Designing a minibinder against an Lsr2 family protein

The surface this binder covers, on an Lsr2 family protein from Mycobacteriales, consists of an exposed strand edge and a neighbouring helix bearing both hydrophobic and acidic side chains. All structures and binding outcomes here are computed, and none is measured.

Target sequence: MARKQIVQFIDDIDGSVLDDFVTVRWALGDKQYEFDTSPEHADEFYESLEKYVAVSRRADSVRQSRNSSRTAQPSRDVSVIREWARANGYEVNARGRLPAQIIEAFDAAN

Starting binder, 67 residues: SYELKRRIEELLRGYDPEVRVINGWYMVRIYIENEVHILIMPADSDEEFYLKVRRWFESIMREYENQ

The binder's third strand pairs with the target's edge, its V36, I38 and I40 making backbone hydrogen bonds along target T23 to G29. Its first two strands cover the target helix around Y46, E50 and V53. Each round makes one or two swaps in the parent sequence, meaning the best binder so far.

Round 1. The binder bearing N23T and R29T is predicted to stick to the target less well than the parent sequence. Binder N23 hydrogen-bonds to the backbone of target A54 and S56, while binder R29 rests against target Y46. The variant cannot be placed reliably, and either swap could be responsible.

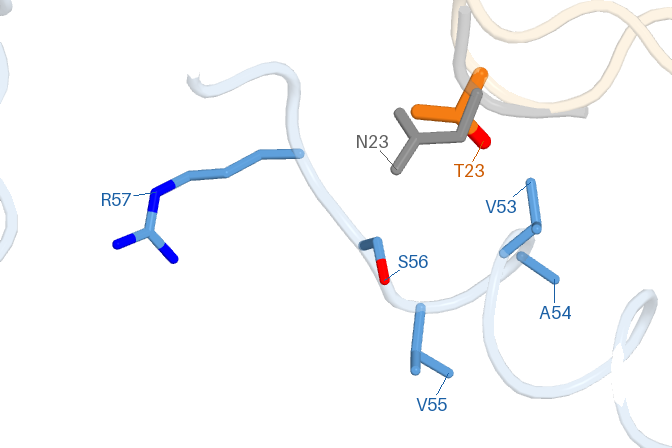
N23T near target V53, A54, V55, S56 and R57, with the old side chain gray, the new one orange and target residues blue. Dashes in these pictures mark polar contacts in a single prediction; the text counts only contacts that most of the models share.

Round 2. The way I see it, W25N with N34I is a predicted loss for binding. Binder W25 covers target V53, and binder N34 pairs backbone to backbone with target T23. No dependable complex emerges, though stripping the aromatic cover from target V53 is a plausible cost.

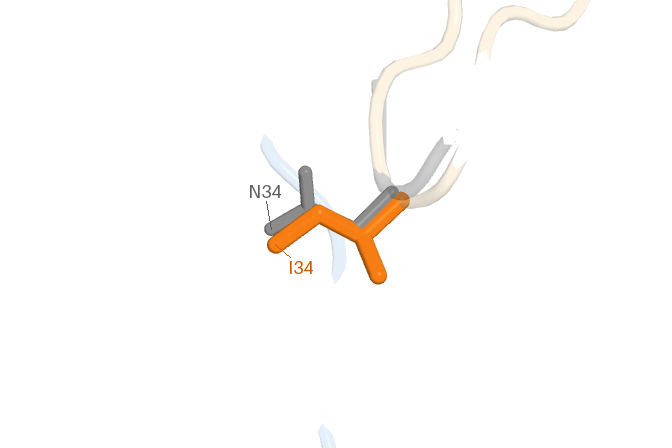
N34I, with the variant laid onto the parent's pose.

Round 3. Status of R29Y: computed affinity diminished versus the parent sequence. The arginine lies against target Y46, but the tyrosine's placement is uncertain. A rigid, neutral ring may be a poor substitute for a flexible cation near target D43.

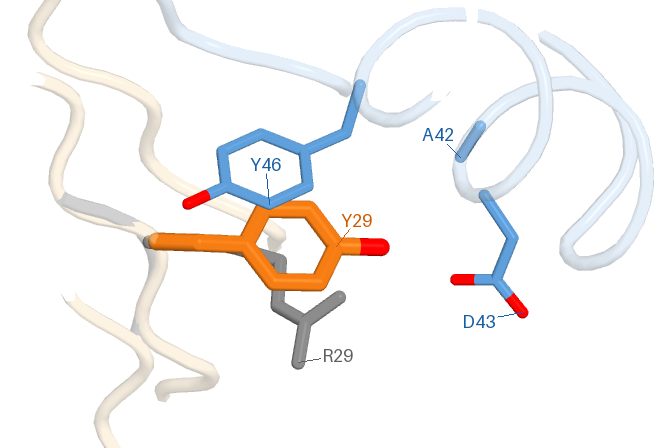
R29Y laid onto the parent's pose, with target A42, D43 and Y46.

Round 4. Under E35A, the interface is expected to become neither stronger nor weaker. A salt bridge to target R25 gives way to alanine contact with target T23, suggesting that this bridge is dispensable. The parent sequence keeps E35.

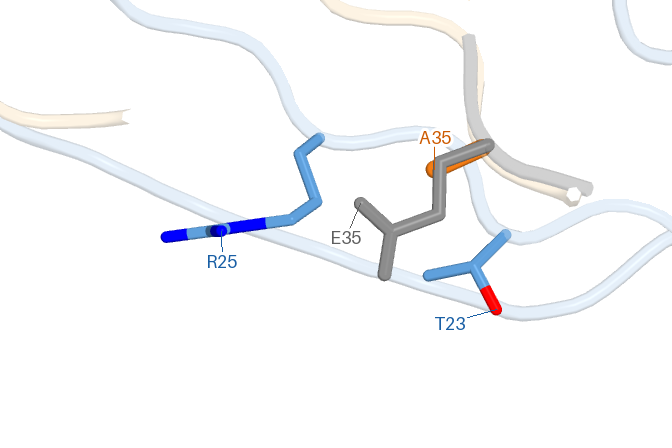
E35A beside target T23 and R25.

Round 5. Honestly, the V21A and I40L mutant looks like a large improvement in predicted binding. Binder L40 keeps the backbone bonds to target A27 and G29 and the contacts with L28 and L49, and also reaches target V53. Branching farther from the backbone may suit this hydrophobic patch. Elsewhere, binder N23 and N34 gain hydrogen bonds to the target backbone. Binder position 21 makes no lasting target contact, but its contribution cannot be separated out. Both swaps carry forward.

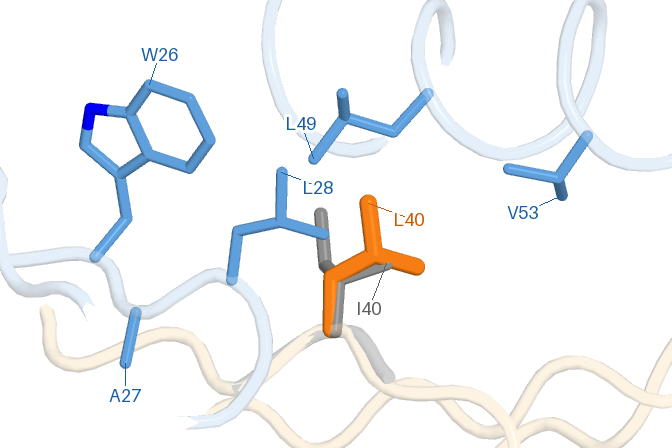
I40L among target W26, A27, L28, L49 and V53.

Round 6. The binder bearing E18W and N23S is predicted to stick far worse than the parent sequence. Binder E18 has a backbone hydrogen bond to target Y46, and binder N23 bonds to the backbone of target V53, A54 and S56. Serine may be too short or tryptophan too bulky, but there is no trustworthy pose to check.

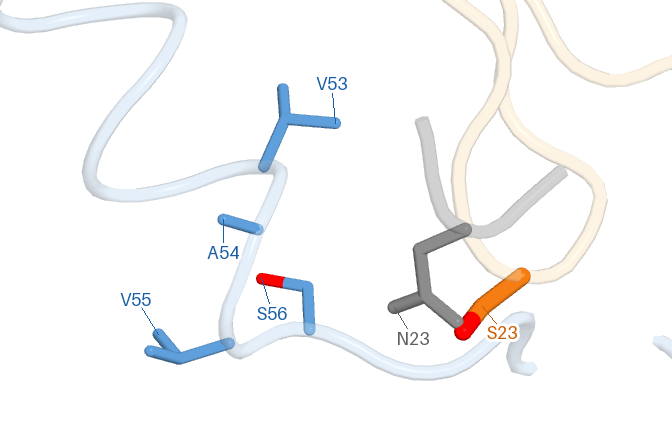
N23S near target V53, A54, V55 and S56.

Round 7. As I read the prediction, L39I is a loss for binding. Either side chain touches target A27, but binder N34 loses its bond to target F21, and binder L40 loses contact with target L49. The altered branching may nudge the paired strand.

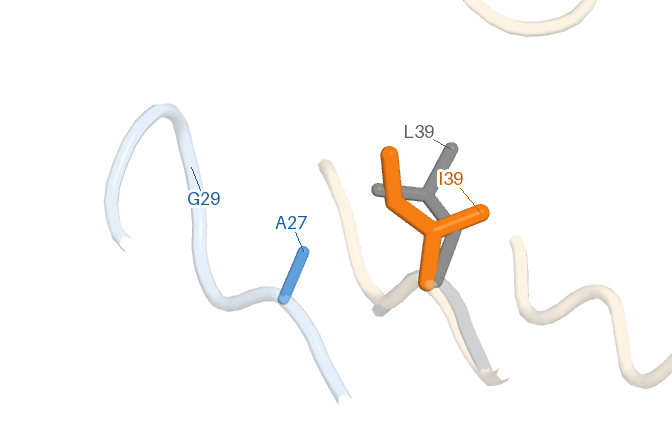
L39I beside target A27 and G29.

Round 8. Status of H37Y with L40I: modelled affinity greatly diminished. Tyrosine meets target R25 just as histidine does. Isoleucine, however, loses target L28, V53 and the backbone bond to G29. This fits a preference for leucine, although H37Y may share the blame.

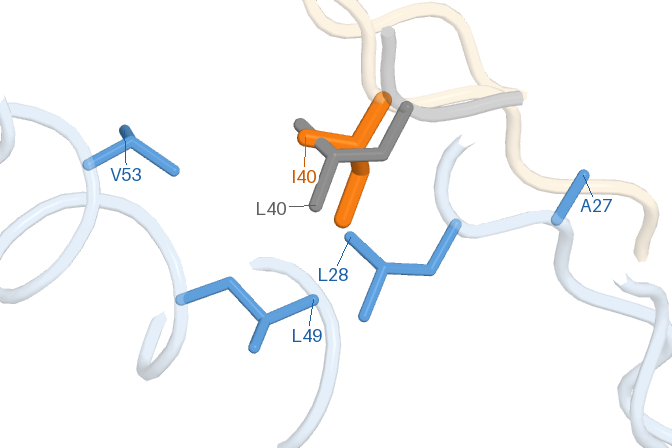
L40I among target A27, L28, L49 and V53.

Round 9. Under R29E and N34M, the interface is expected to become much weaker. In the parent, binder R29 now forms a salt bridge with target D43, and binder N34 bonds to the backbone of target F21. The variant's pose is unresolved, but glutamate would presumably repel that aspartate, and methionine lacks asparagine's hydrogen-bonding amide.

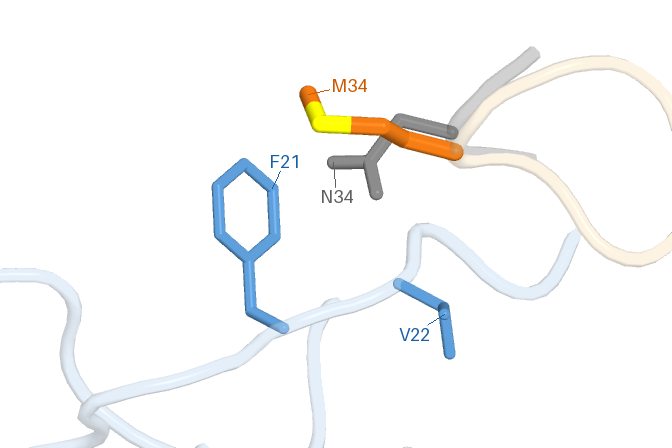
N34M near target F21 and V22.

Round 10. Frankly, the R29W mutant looks like a long step backward in computed binding. Tryptophan could in principle lie against target Y46, but it cannot replace the salt bridge to target D43. With no credible pose, the importance of that charge remains an inference.

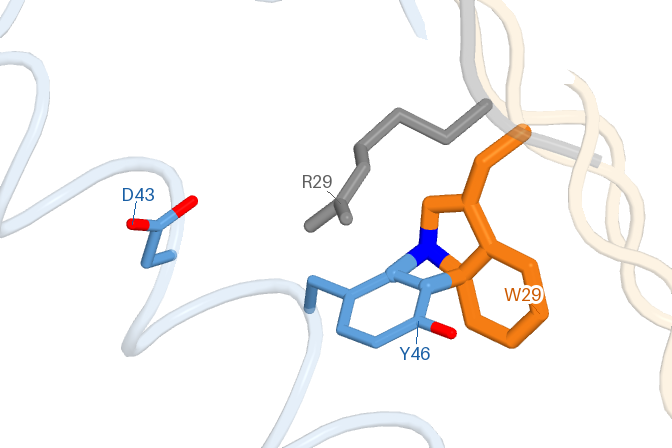
R29W beside target D43 and Y46.

Round 11. The binder bearing R29G and E35D is predicted to hold the target far less well, and it finds no settled position. Glycine removes the side chain that meets target D43 and Y46 and may loosen the strand, while aspartate shortens the reach to target R25. Since E35A is tolerated, R29G is the likelier cause.

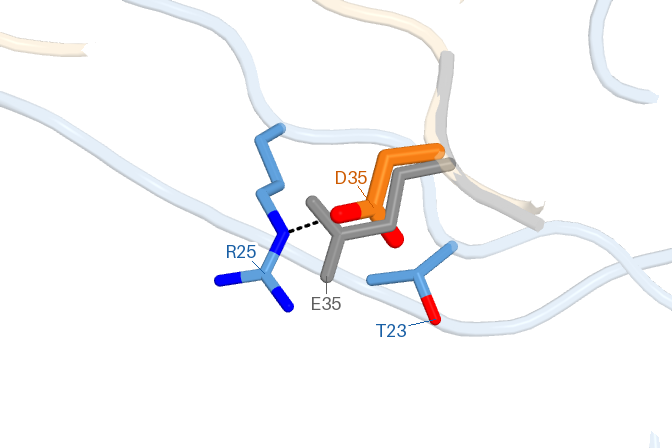
E35D beside target T23 and R25.

Round 12. The way I see it, I22R with L40S is a heavy predicted loss. Binder I22 lies against target E50 and A54, and binder L40 against target L28, L49 and V53. The new contacts are uncertain, but making both positions polar probably sacrifices hydrophobic burial.

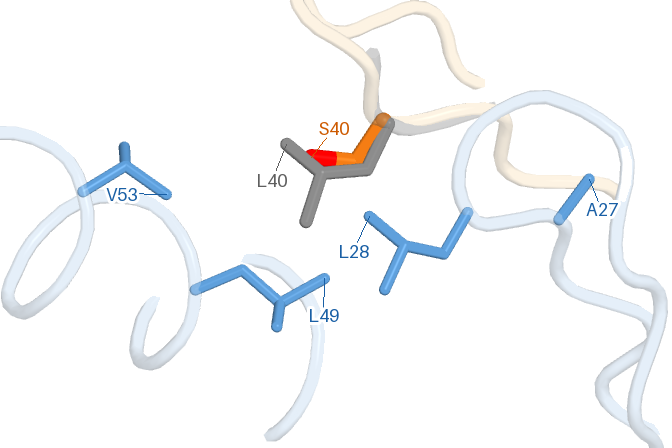
L40S laid onto the parent's pose, with target A27, L28, L49 and V53.

Round 13. Status of H37E: predicted affinity sharply diminished. Glutamate keeps histidine's contact with target R25 and even adds a salt bridge, while binder E18 comes near the like charge of target E47. These contacts do not readily explain so large a drop.

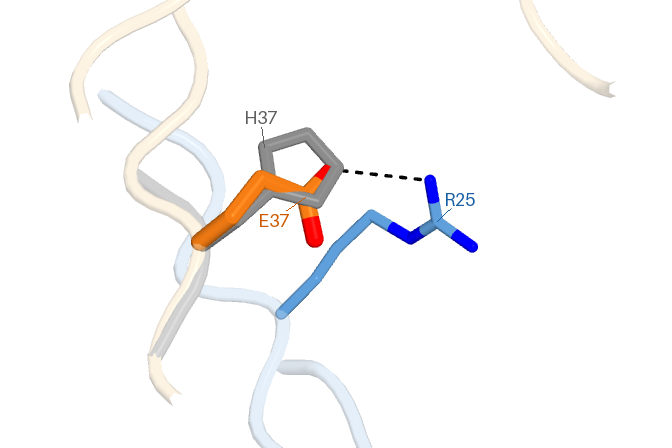
H37E beside target R25.

Round 14. Under N34S and H37Y, the modelled interface becomes weaker. Serine preserves backbone pairing with target T23 but loses the bond to target F21, perhaps for lack of reach. Tyrosine still touches target R25, whose salt bridge to binder E63 disappears. Either swap could matter.

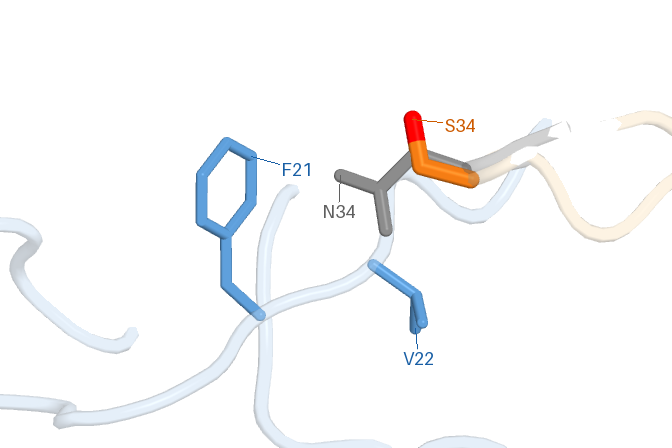
N34S near target F21 and V22.

Round 15. Honestly, the R20V mutant looks like an improvement in predicted binding. Arginine touches target Y46 and E50 and forms salt bridges with target E47 and E50, whereas valine merely rests against E50. The contacts do not explain the gain, though valine's preference for strands may steady the binder's sheet. V20 joins the parent sequence.

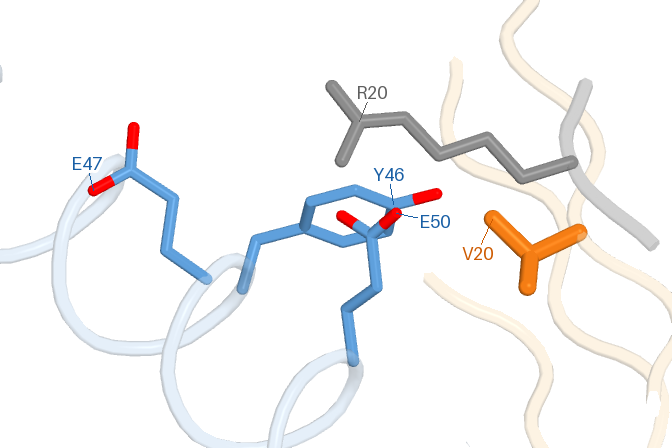
R20V facing target Y46, E47 and E50.

Round 16. The binder bearing I38M and L40A is computed to stick far worse than the parent sequence. Methionine retains isoleucine's contacts with target W26, F45 and Y46 and adds V24, while alanine loses target L28 and V53. Backbone pairing survives at both positions, so the vacated hydrophobic patch is the likelier cause.

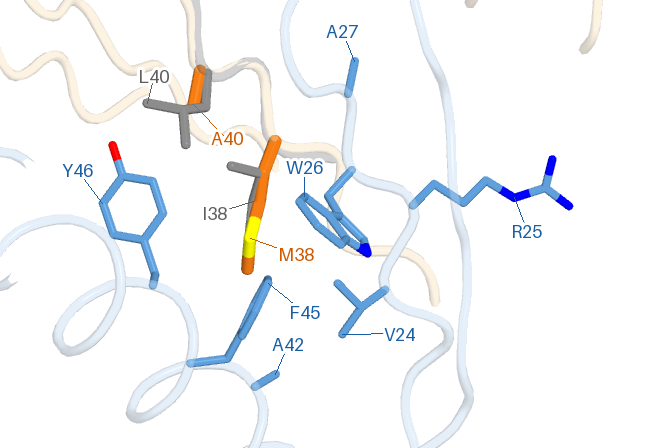
I38M and L40A, with the old binder laid onto the new pose, near target V24, R25, W26, A27, A42, F45 and Y46.

Round 17. To my eye, P42L with Y64R is a gain for modelled binding. Neither original residue holds a steady target contact in the parent. Binder L42 only grazes target R58, binder R64 makes no lasting contact, and binder E63 loses its bridge to target R25. The interface offers no clear explanation, and both swaps carry forward.

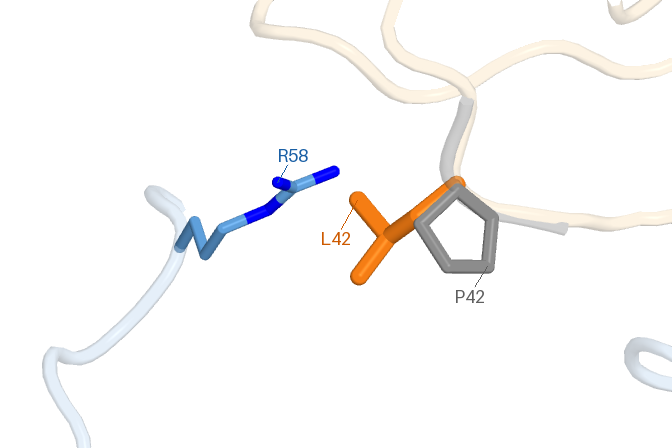
P42L near target R58.

Round 18. Under L40K, the interface is predicted to become much weaker. Leucine nestles among target L28, L49 and V53, and the lysine variant has no convincing bound arrangement. Burying a charge among these nonpolar side chains is probably too costly.

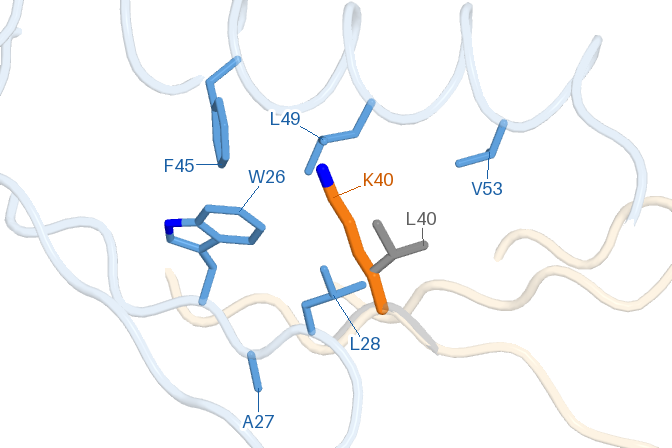
L40K laid onto the parent's pose, with target W26, A27, L28, F45, L49 and V53.

Round 19. Honestly, the E18L and V20I mutant looks like a wash in predicted binding. Binder position 18 still touches target Y46, and position 20 still touches target E50. Removing the like charge near that glutamate brings no net benefit in this pairing, so the parent sequence stays.

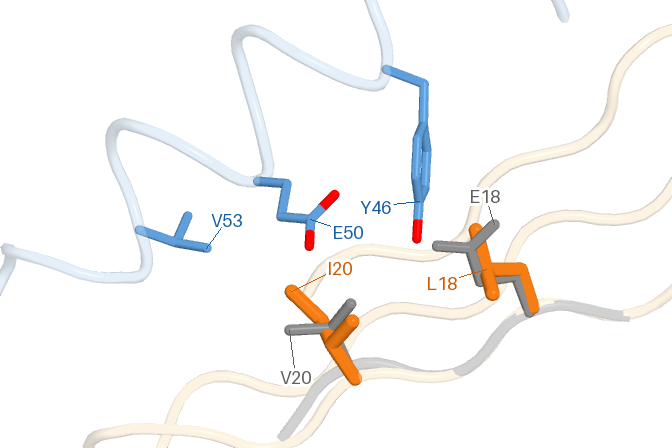
V20I and E18L, with the old binder laid onto the new pose, near target Y46, E50 and V53.

The best design comes from round 17. It carries R20V, V21A, I40L, P42L and Y64R, has a confidently modelled interface, and is predicted to bind far better than the start.

Final binder: SYELKRRIEELLRGYDPEVVAINGWYMVRIYIENEVHILLMLADSDEEFYLKVRRWFESIMRERENQ

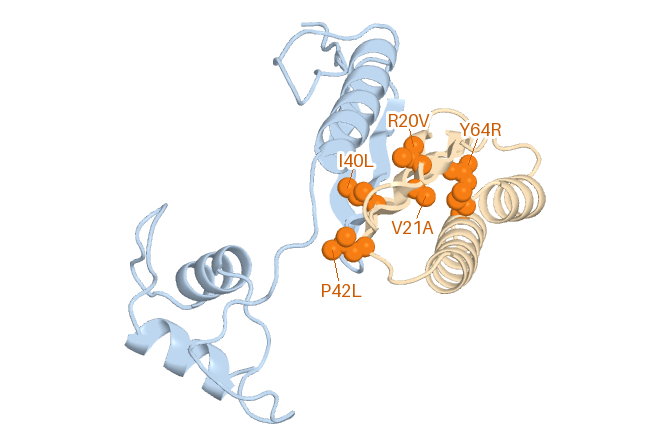
The whole final complex, with the target pale blue, the binder pale orange and side chains that differ from the start as orange spheres.

What does this target want? The predictions favor a binder strand paired along target T23 to G29, with hydrophobic side chains filling the space beside it. Binder V36 meets target V22, I38 meets target W26, F45 and Y46, and L40 meets target L28, L49 and V53. Every variant replacing that leucine fares far worse, although only lysine is tested alone. On the same binder strand, histidine is favored over glutamate at 37 and leucine over isoleucine at 39, while 35 tolerates alanine.

Over the target helix, the predictions favor arginine at binder position 29, near target D43 and Y46, and a branched nonpolar residue at binder position 20. Binder W25 and M27 supply further hydrophobic cover. Binder N23 and N34, in loops that hydrogen-bond to the target backbone, seem worth keeping, as do A21, L42 and R64, though that evidence comes only from paired swaps.

The predictions argue against small or polar side chains at binder position 40 and aromatic or acidic ones at 29. They also caution against chasing salt bridges: adding one at binder position 37 accompanies a large computed loss, while giving them up at position 20 accompanies a gain.